Minibinder edits against a bacterial DUF1499 domain-containing protein

The binder covers a largely nonpolar surface of a bacterial DUF1499 domain-containing protein, formed mainly by a leucine-rich loop and a second loop of glycines and aromatic residues. Structures and binding effects described here all come from computation, not from measurement.

Target sequence: MTARTLAPCPSSPNCVSTQAADERHAIAPFRYRTSKAEARELLKTVVCSLPRAQLVEEDESYLHYEFTSLLLRFVDDVEFLLDDETKTVHFRSASRTGYGDFGVNRKRMEEIRALAEGKL

Starting 92-residue minibinder: SKQLIKEVYKFIVENKDKLVEIVKEAAKKEGKDPEKVMKAVKEHPKFREIKSMLLKIFAKTPDTPEIKKAKKELFLDFLKLVDLIIVEVINQ

Folding the sequences together gives this model.
Amino acid sequence: MTARTLAPCPSSPNCVSTQAADERHAIAPFRYRTSKAEARELLKTVVCSLPRAQLVEEDESYLHYEFTSLLLRFVDDVEFLLDDETKTVHFRSASRTGYGDFGVNRKRMEEIRALAEGKL
Amino acid sequence: SKQLIKEVYKFIVENKDKLVEIVKEAAKKEGKDPEKVMKAVKEHPKFREIKSMLLKIFAKTPDTPEIKKAKKELFLDFLKLVDLIIVEVINQ
Repeated sequence: MTARTLAPCPSSPNCVSTQAADERHAIAPFRYRTSKAEARELLKTVVCSLPRAQLVEEDESYLHYEFTSLLLRFVDDVEFLLDDETKTVHFRSASRTGYGDFGVNRKRMEEIRALAEGKL
Repeated sequence: SKQLIKEVYKFIVENKDKLVEIVKEAAKKEGKDPEKVMKAVKEHPKFREIKSMLLKIFAKTPDTPEIKKAKKELFLDFLKLVDLIIVEVINQ
């Protein structure tokens, strides 16, 4: 059985990850106080409130969303991985194409953090 | 170099009308003046900035595989910026 992991960010700056060490890609994880199942469902509720998000895969500890831009349909992948031993939501938000992202991946994850604040 | 610059210019010209139509249709759906929205997009500082960078990068020669990849990535970034600017302008 292979445990699910988040891929490292590429060298391009169009990726943020809670597991990245460098300042360009690094972002703080979320913490939760609830059960893993409750935290996963809260994240789904929060992400559902955001425009153009599509759940494409999930399991007990994992969520994968695709976010699509309004007009030209560029895709960013957002993955959450819940670690129940540390009560931590690890995540990665990354663009599929191009070099930069104009801060969109970081802004999205901070928006999700704000919406989830006090509820995890 | 000269041939590559002509190809980039041709591509921009050929896709300009498609982008204009996309912007104007989006503006109409949101009840906004299509010409005013299009003007705001063209005059947006980030649009002007990346357009300038695009032209500079595409002038570089020769086209090694690395340079071709960088040009493609920069062009995709330009298109992403256009998408973001349109959303910003429409939501104002």

On the target, the leucine loop L70–L72 lies between the strand residues S69, R73 and F74. The second loop includes T97, G98, Y99, G100 and F102, with helical V104 just beyond. The starting binder meets both loops chiefly through helix 4, where D77, K80 and D83 hydrogen-bond to target backbone among nonpolar neighbors. All edits are in the binder, and each candidate is made from and compared with the parent, the best design up to that point.

Candidate 1. D83F is predicted to bind far worse. In the parent, D83 hydrogen-bonds to target S69 and the backbone of L71 and L72, whereas the candidate has no reliable binding pose. Phenylalanine might seem suited to a leucine loop, but it cannot replace these bonds, which probably anchor the helix.

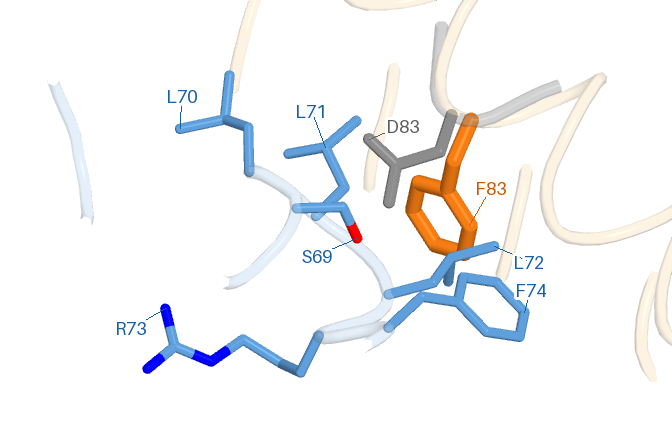
D83F overlaid on the parent's pose near target S69–F74, with the old side chain gray, the new one orange and target residues blue. In every panel, a dashed line is a polar contact in that particular model; some don't hold up in repeat predictions, and the text doesn't count them.

Candidate 2. E73D with D83E ranks better, and both edits pass into the new parent. E83 keeps the aspartate's hydrogen bonds, adds one to the backbone of target L70 and packs against L72, suggesting that the longer acid fits the loop more fully. D73 touches target Y99 as well as G98. Binder K80 gains target F102, while A26 and V87 leave the leucine loop. Neither edit can be credited alone.

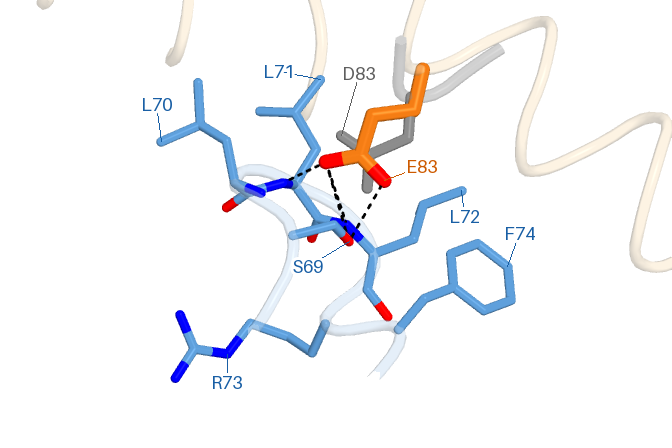
D83E beside target S69–F74.

Candidate 3. K68L is predicted to boost binding and is carried forward. Neither lysine nor leucine at this helix 4 position has a lasting contact with the target, although binder A26 regains target L71. The benefit is presumably indirect, perhaps through the packing of the binder itself.

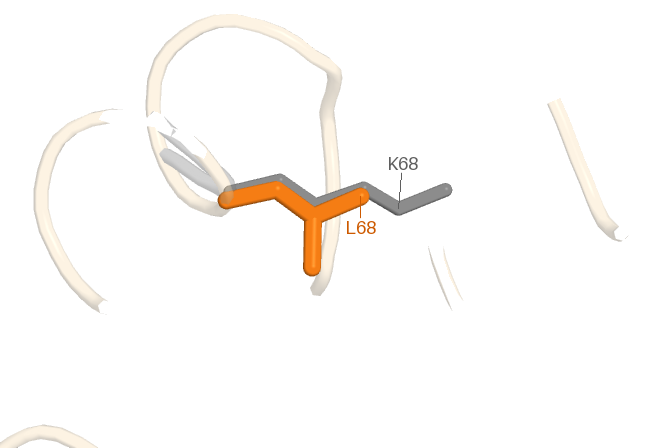
K68L, with no target residue close enough to draw.

Candidate 4. With D63N, predicted affinity decreases, so the parent stands. The edit removes a negative charge from a binder loop that does not engage the target before or after. Binder D77 gains a contact with target G98, which does not explain the decline.

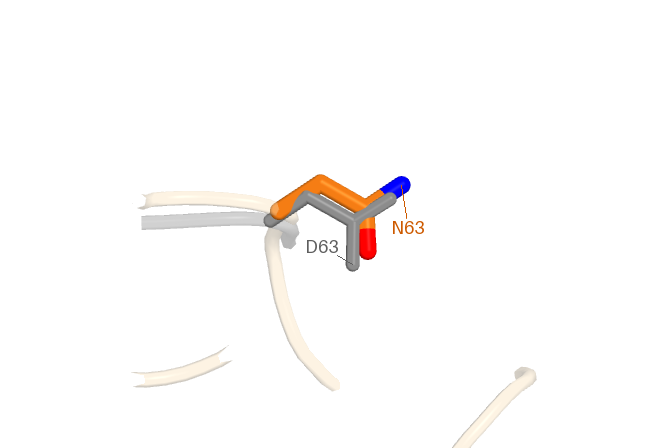
D63N, with no target residue in range.

Candidate 5. A26Y with E83D ranks worse. The tyrosine on helix 1 covers target L70 as well as L71, and binder V87 also reaches L70. However, the shorter D83 gives up the bond to the L70 backbone and its packing against L72, and binder K80 loses target F102. The added nonpolar contact may not compensate for the shorter acid, though the edits are not separated.

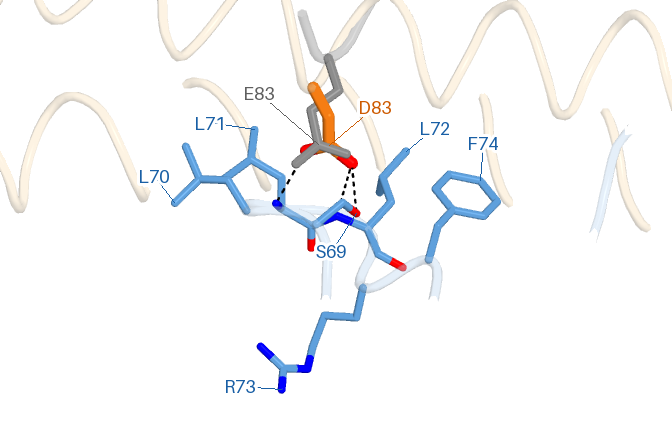
E83D next to target S69–F74.

Candidate 6. The pair L79F and K80F is computed to be unfavorable. Both rings broaden the packing: F79 adds target L72 to F74, and F80 adds D101 and V104 to F74 and F102. Lost are the lysine's hydrogen bonds to the backbone of target T97 and G100. An amine that satisfies loop carbonyls may be worth more here than extra aromatic surface.

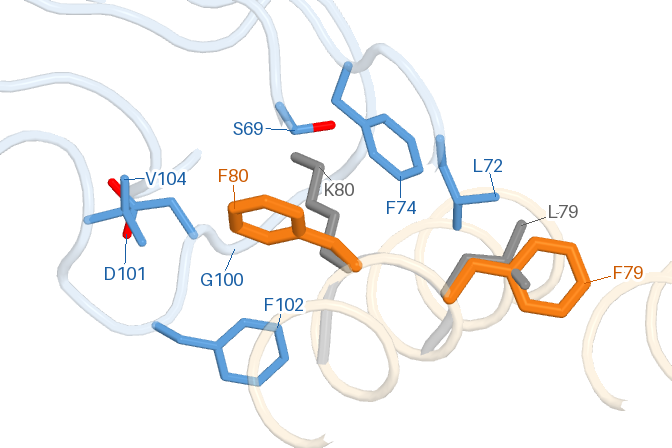
K80F and L79F among target S69, L72, F74, G100–F102 and V104.

Candidate 7. Together, I5V, V20I and D63N are predicted to diminish binding. None of these positions, two in helix 1 and one in a loop, contacts the target steadily in either design. Elsewhere, binder D77 loses target F102 and binder L84 loses V104. D63N is unfavorable by itself, so the conservative helix edits need not be responsible.

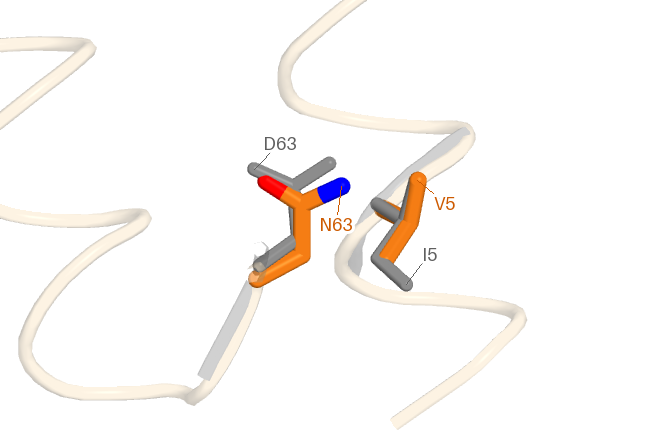
I5V and D63N, with no target residue near enough to show.

Candidate 8. The combination of D73A, D77E and E83R ranks far worse, and no dependable pose emerges. In the parent, D73 rests on target G98 and Y99, D77 bonds to the Y99 and G100 backbone, and E83 holds the leucine loop. Both polar anchors change at once, but arginine is a likely culprit because it donates hydrogen bonds where glutamate accepts them.

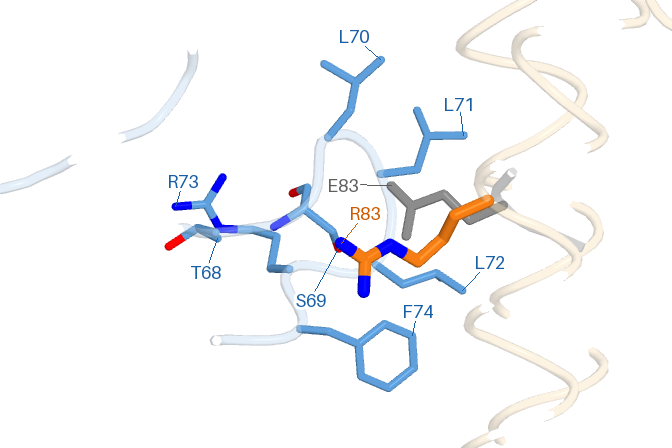
E83R overlaid on the parent's pose near target T68–F74.

Candidate 9. Y9K, I12M and K56E together are predicted to bind worse. These positions in helices 1 and 3 make no sustained target contact before or after, and the only interface change is that binder D77 picks up target G98. The contacts leave the outcome unexplained.

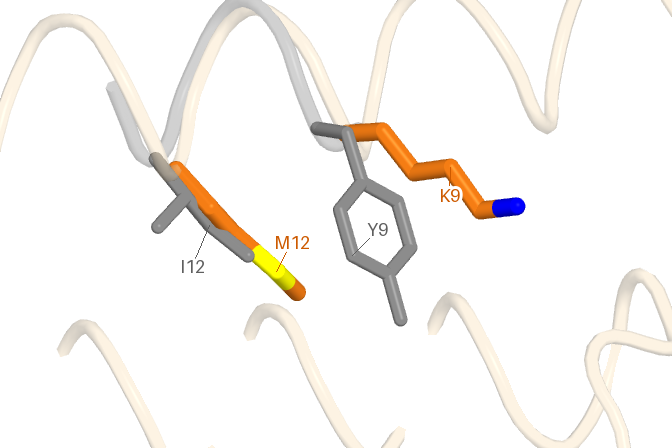
Y9K and I12M, with no target residue within drawing distance.

Candidate 10. With Y9K, K42F and K51L, predicted affinity increases greatly, and all three edits enter the parent. None of the residues, in helices 1, 2 and 3 respectively, touches the target steadily, yet the interface shifts. Binder I5 now meets target Y99, and P34 meets L70 and L71, while binder A26, L76 and L79 lose target L71, G98 and F74, respectively. Replacing two lysines with nonpolar residues may alter how the helices settle together, but no edit is isolated, and Y9K also occurs in the unfavorable candidate 9.

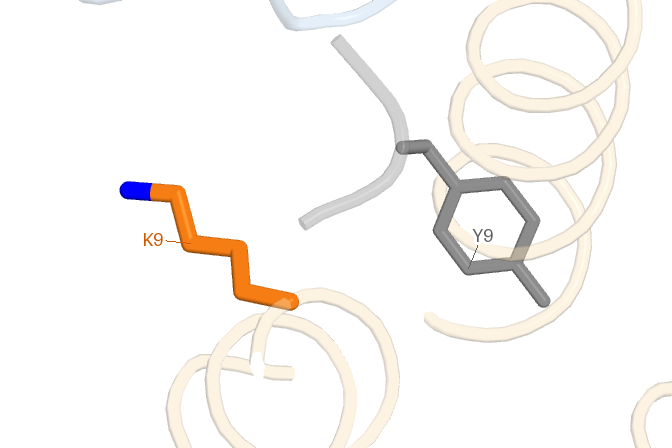
Y9K, with the old binder overlaid on the new pose and no target residue in range.

Candidate 11. L76I leaves predicted binding essentially unchanged and is not adopted. Isoleucine keeps the leucine's packing on target F74 and T97 and adds G98. This helix 4 position appears to accept either shape of aliphatic side chain.

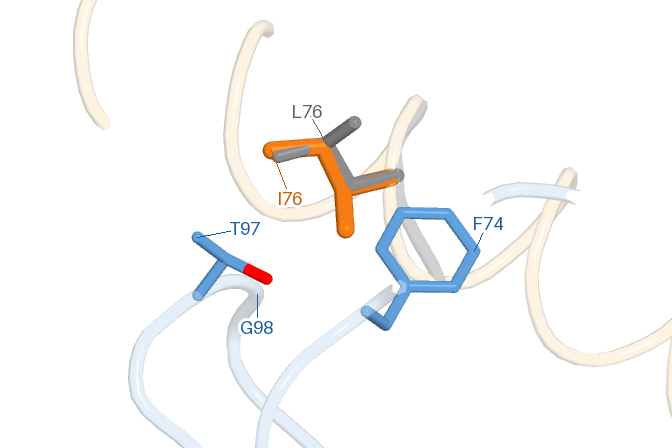
L76I against target F74, T97 and G98.

Candidate 12. V87L ranks far worse. Valine and leucine, late in helix 4, both only graze target L70, so the direct contact explains little. The contacts of binder I5 with target Y99 and of P34 with L70 and L71 disappear. Binder I22 gains target L71, L79 gains F74, and K80 bonds to the G100 backbone. The larger side chain may disturb the arrangement reached in candidate 10.

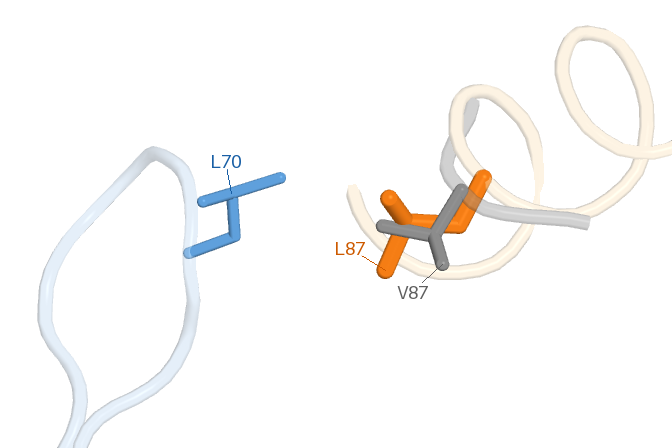
V87L near target L70.

Candidate 13. D73A with E83R is computed to be strongly unfavorable, with no credible pose. The edits remove the aspartate lying on target G98 and Y99 and the glutamate bonded to S69 and the L70–L72 backbone. Since binder D77 is intact, the D77E edit of candidate 8 is not required for such a loss.

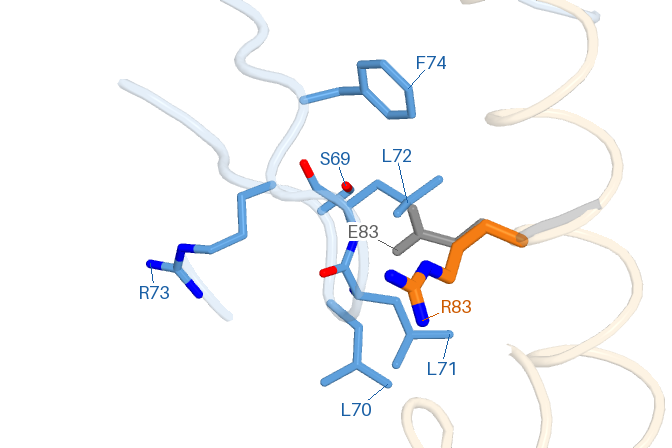
E83R superimposed on the parent's pose beside target S69–F74.

Candidate 14. P34M, L76F and E83K together are predicted to bind much worse, and the binder cannot be placed with confidence. Larger residues replace P34, which sits on target L70 and L71, and L76, which sits on F74 and T97. Either could contribute, but lysine at 83, like arginine, cannot accept the loop's hydrogen bonds and may be sufficient explanation.

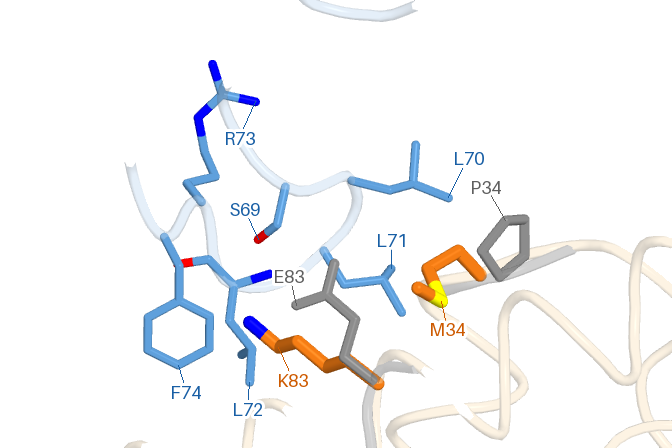
E83K and P34M overlaid on the parent's pose near target S69–F74.

Candidate 15. L76S with D77E is predicted to diminish binding. Serine only brushes target F74, T97 and G98, whereas leucine packs on the first two. E77 preserves the bonds to the Y99 and G100 backbone but no longer packs on G98 and Y99, although binder L74 gains Y99. With those bonds intact, looser packing at either position is the likelier cost.

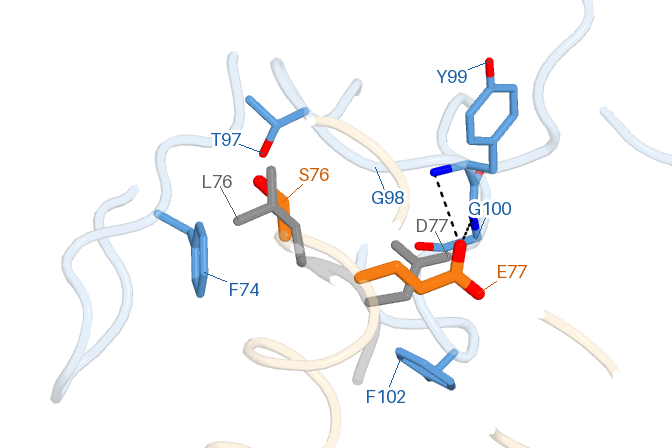
D77E and L76S beside target F74, T97–G100 and F102.

Candidate 16. D73E with E83D, which restores both starting residues, ranks worse. E73 adds a hydrogen bond to the target G98 backbone, but D83 loses the one to L70. Binder L74, L79 and V87 gain target Y99, F74 and L70, respectively, while D77 stops packing on G100 and F102. The result agrees with candidates 2 and 5 in pointing to glutamate at 83, again without isolating it.

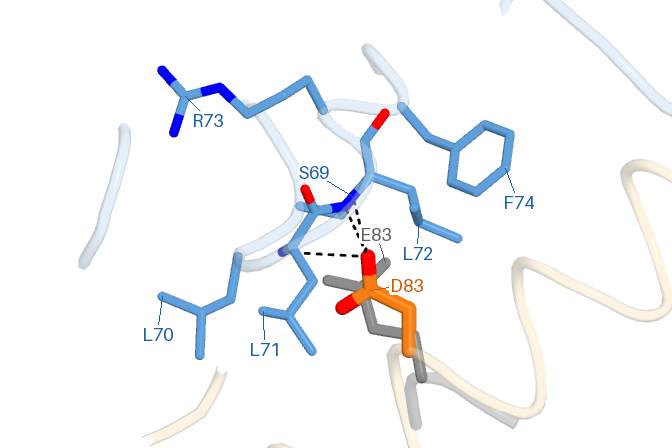
E83D alongside target S69–F74.

Candidate 17. For L81Q with E83L, predicted affinity decreases sharply and the pose becomes uncertain. Glutamine puts a polar group where L81 packs on target F102, and leucine removes the carboxylate that holds S69 and the leucine loop. As with D83F, a nonpolar side chain seems a poor match for the loop's backbone, though L81Q may add to the penalty.

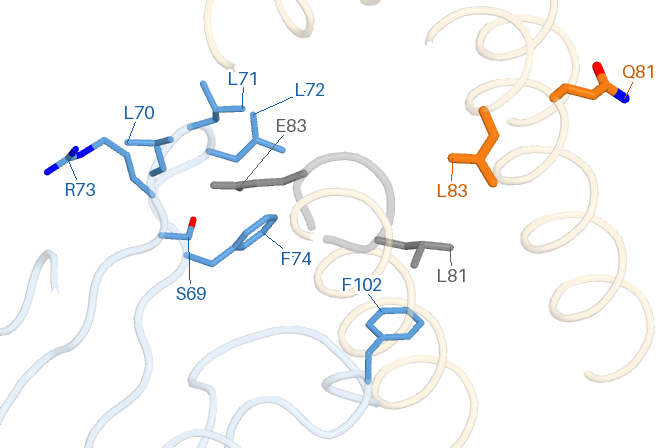
E83L and L81Q overlaid on the parent's pose near target S69–F74 and F102.

Candidate 18. P34V with V87M is predicted to bind worse. On helix 2, valine retains the proline's contact with target L71 but loses L70. Methionine packs on L70, which V87 only skims, and binder E83 gains target L72. These gains bring no net benefit, consistent with extra bulk at 87 being unhelpful, although the loss of proline could also matter.

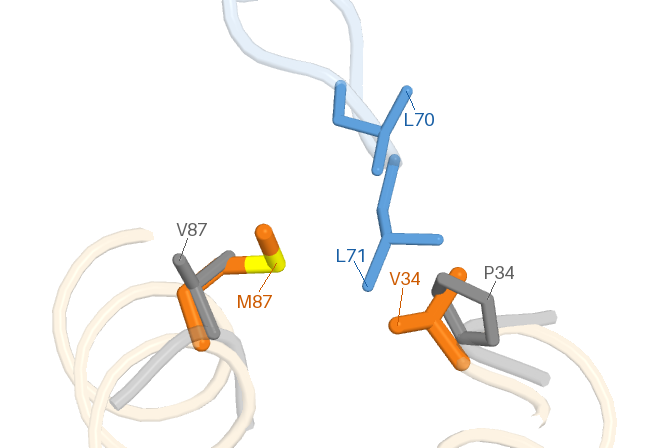
P34V and V87M next to target L70 and L71.

Candidate 19. The set E35I, D73F and K80S ranks far worse. Position 35 remains at the fringe of target L71, and F73 contacts G98 and Y99 as aspartate does. S80 still touches target F74 but lacks the bond to the T97 backbone. Binder M38 loses target L72 and D77 loses F102, while binder L74, E83 and V87 gain Y99, L72 and L70, respectively. As in candidate 6, loss of the lysine's amine is a plausible but unseparated cause.

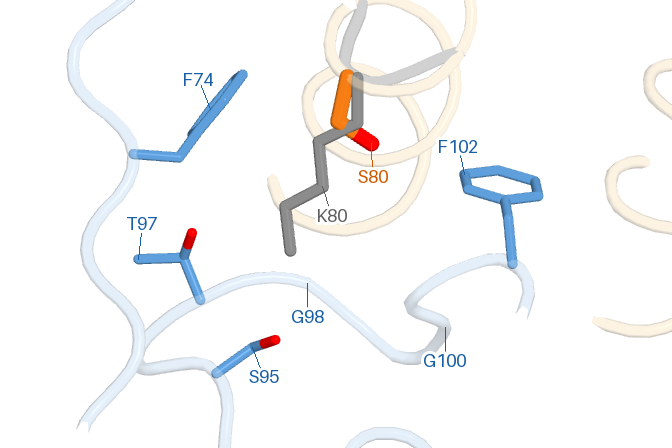
K80S near target F74, S95, T97, G98, G100 and F102.

The best design overall is candidate 10, which carries Y9K, K42F, K51L, K68L, E73D and D83E. It ranks far better than the starting binder, and its interface is predicted with confidence.

Final sequence: SKQLIKEVKKFIVENKDKLVEIVKEAAKKEGKDPEKVMKAVFEHPKFREILSMLLKIFAKTPDTPEILKAKKDLFLDFLKLVELIIVEVINQ

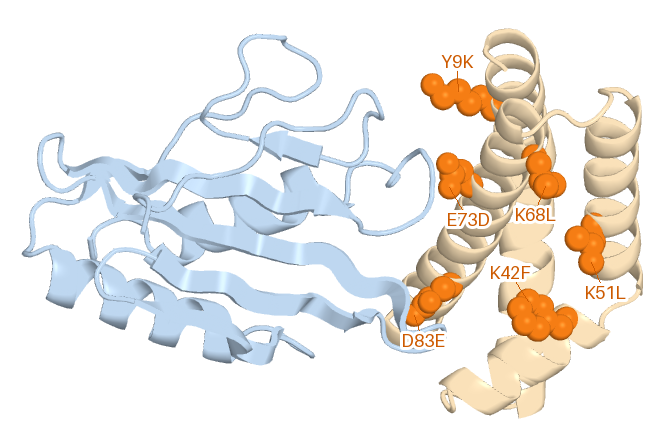
The whole final complex, with the target pale blue, the binder pale orange and side chains that differ from the start as orange spheres.

Against this target, the predictions favor a helix that hydrogen-bonds to the backbone of both loops and surrounds those bonds with nonpolar packing. The clearest preference is for an acid at binder position 83, probably best a glutamate, facing target S69 and L70–L72. Every candidate with a basic or nonpolar residue there lacks a reliable pose. At the other loop, the favored design uses D77 for the Y99 and G100 backbone and K80 for the T97 backbone, with D73 resting on G98 and Y99.

Around these anchors, the predictions favor leucine or isoleucine at binder position 76 for target F74 and T97. The best design also places L81 and L84 on target F102, L84 on V104, P34, M38 and I86 on the leucine loop, and I5 on Y99. Nonpolar residues at 68, and at 42 and 51 as part of a group, are favored despite having no steady target contact. The changes to avoid, as modelled, are removing the acid at 83, enlarging V87, replacing D63 with asparagine and, less certainly, giving up the lysine at 80 for an aromatic or short side chain.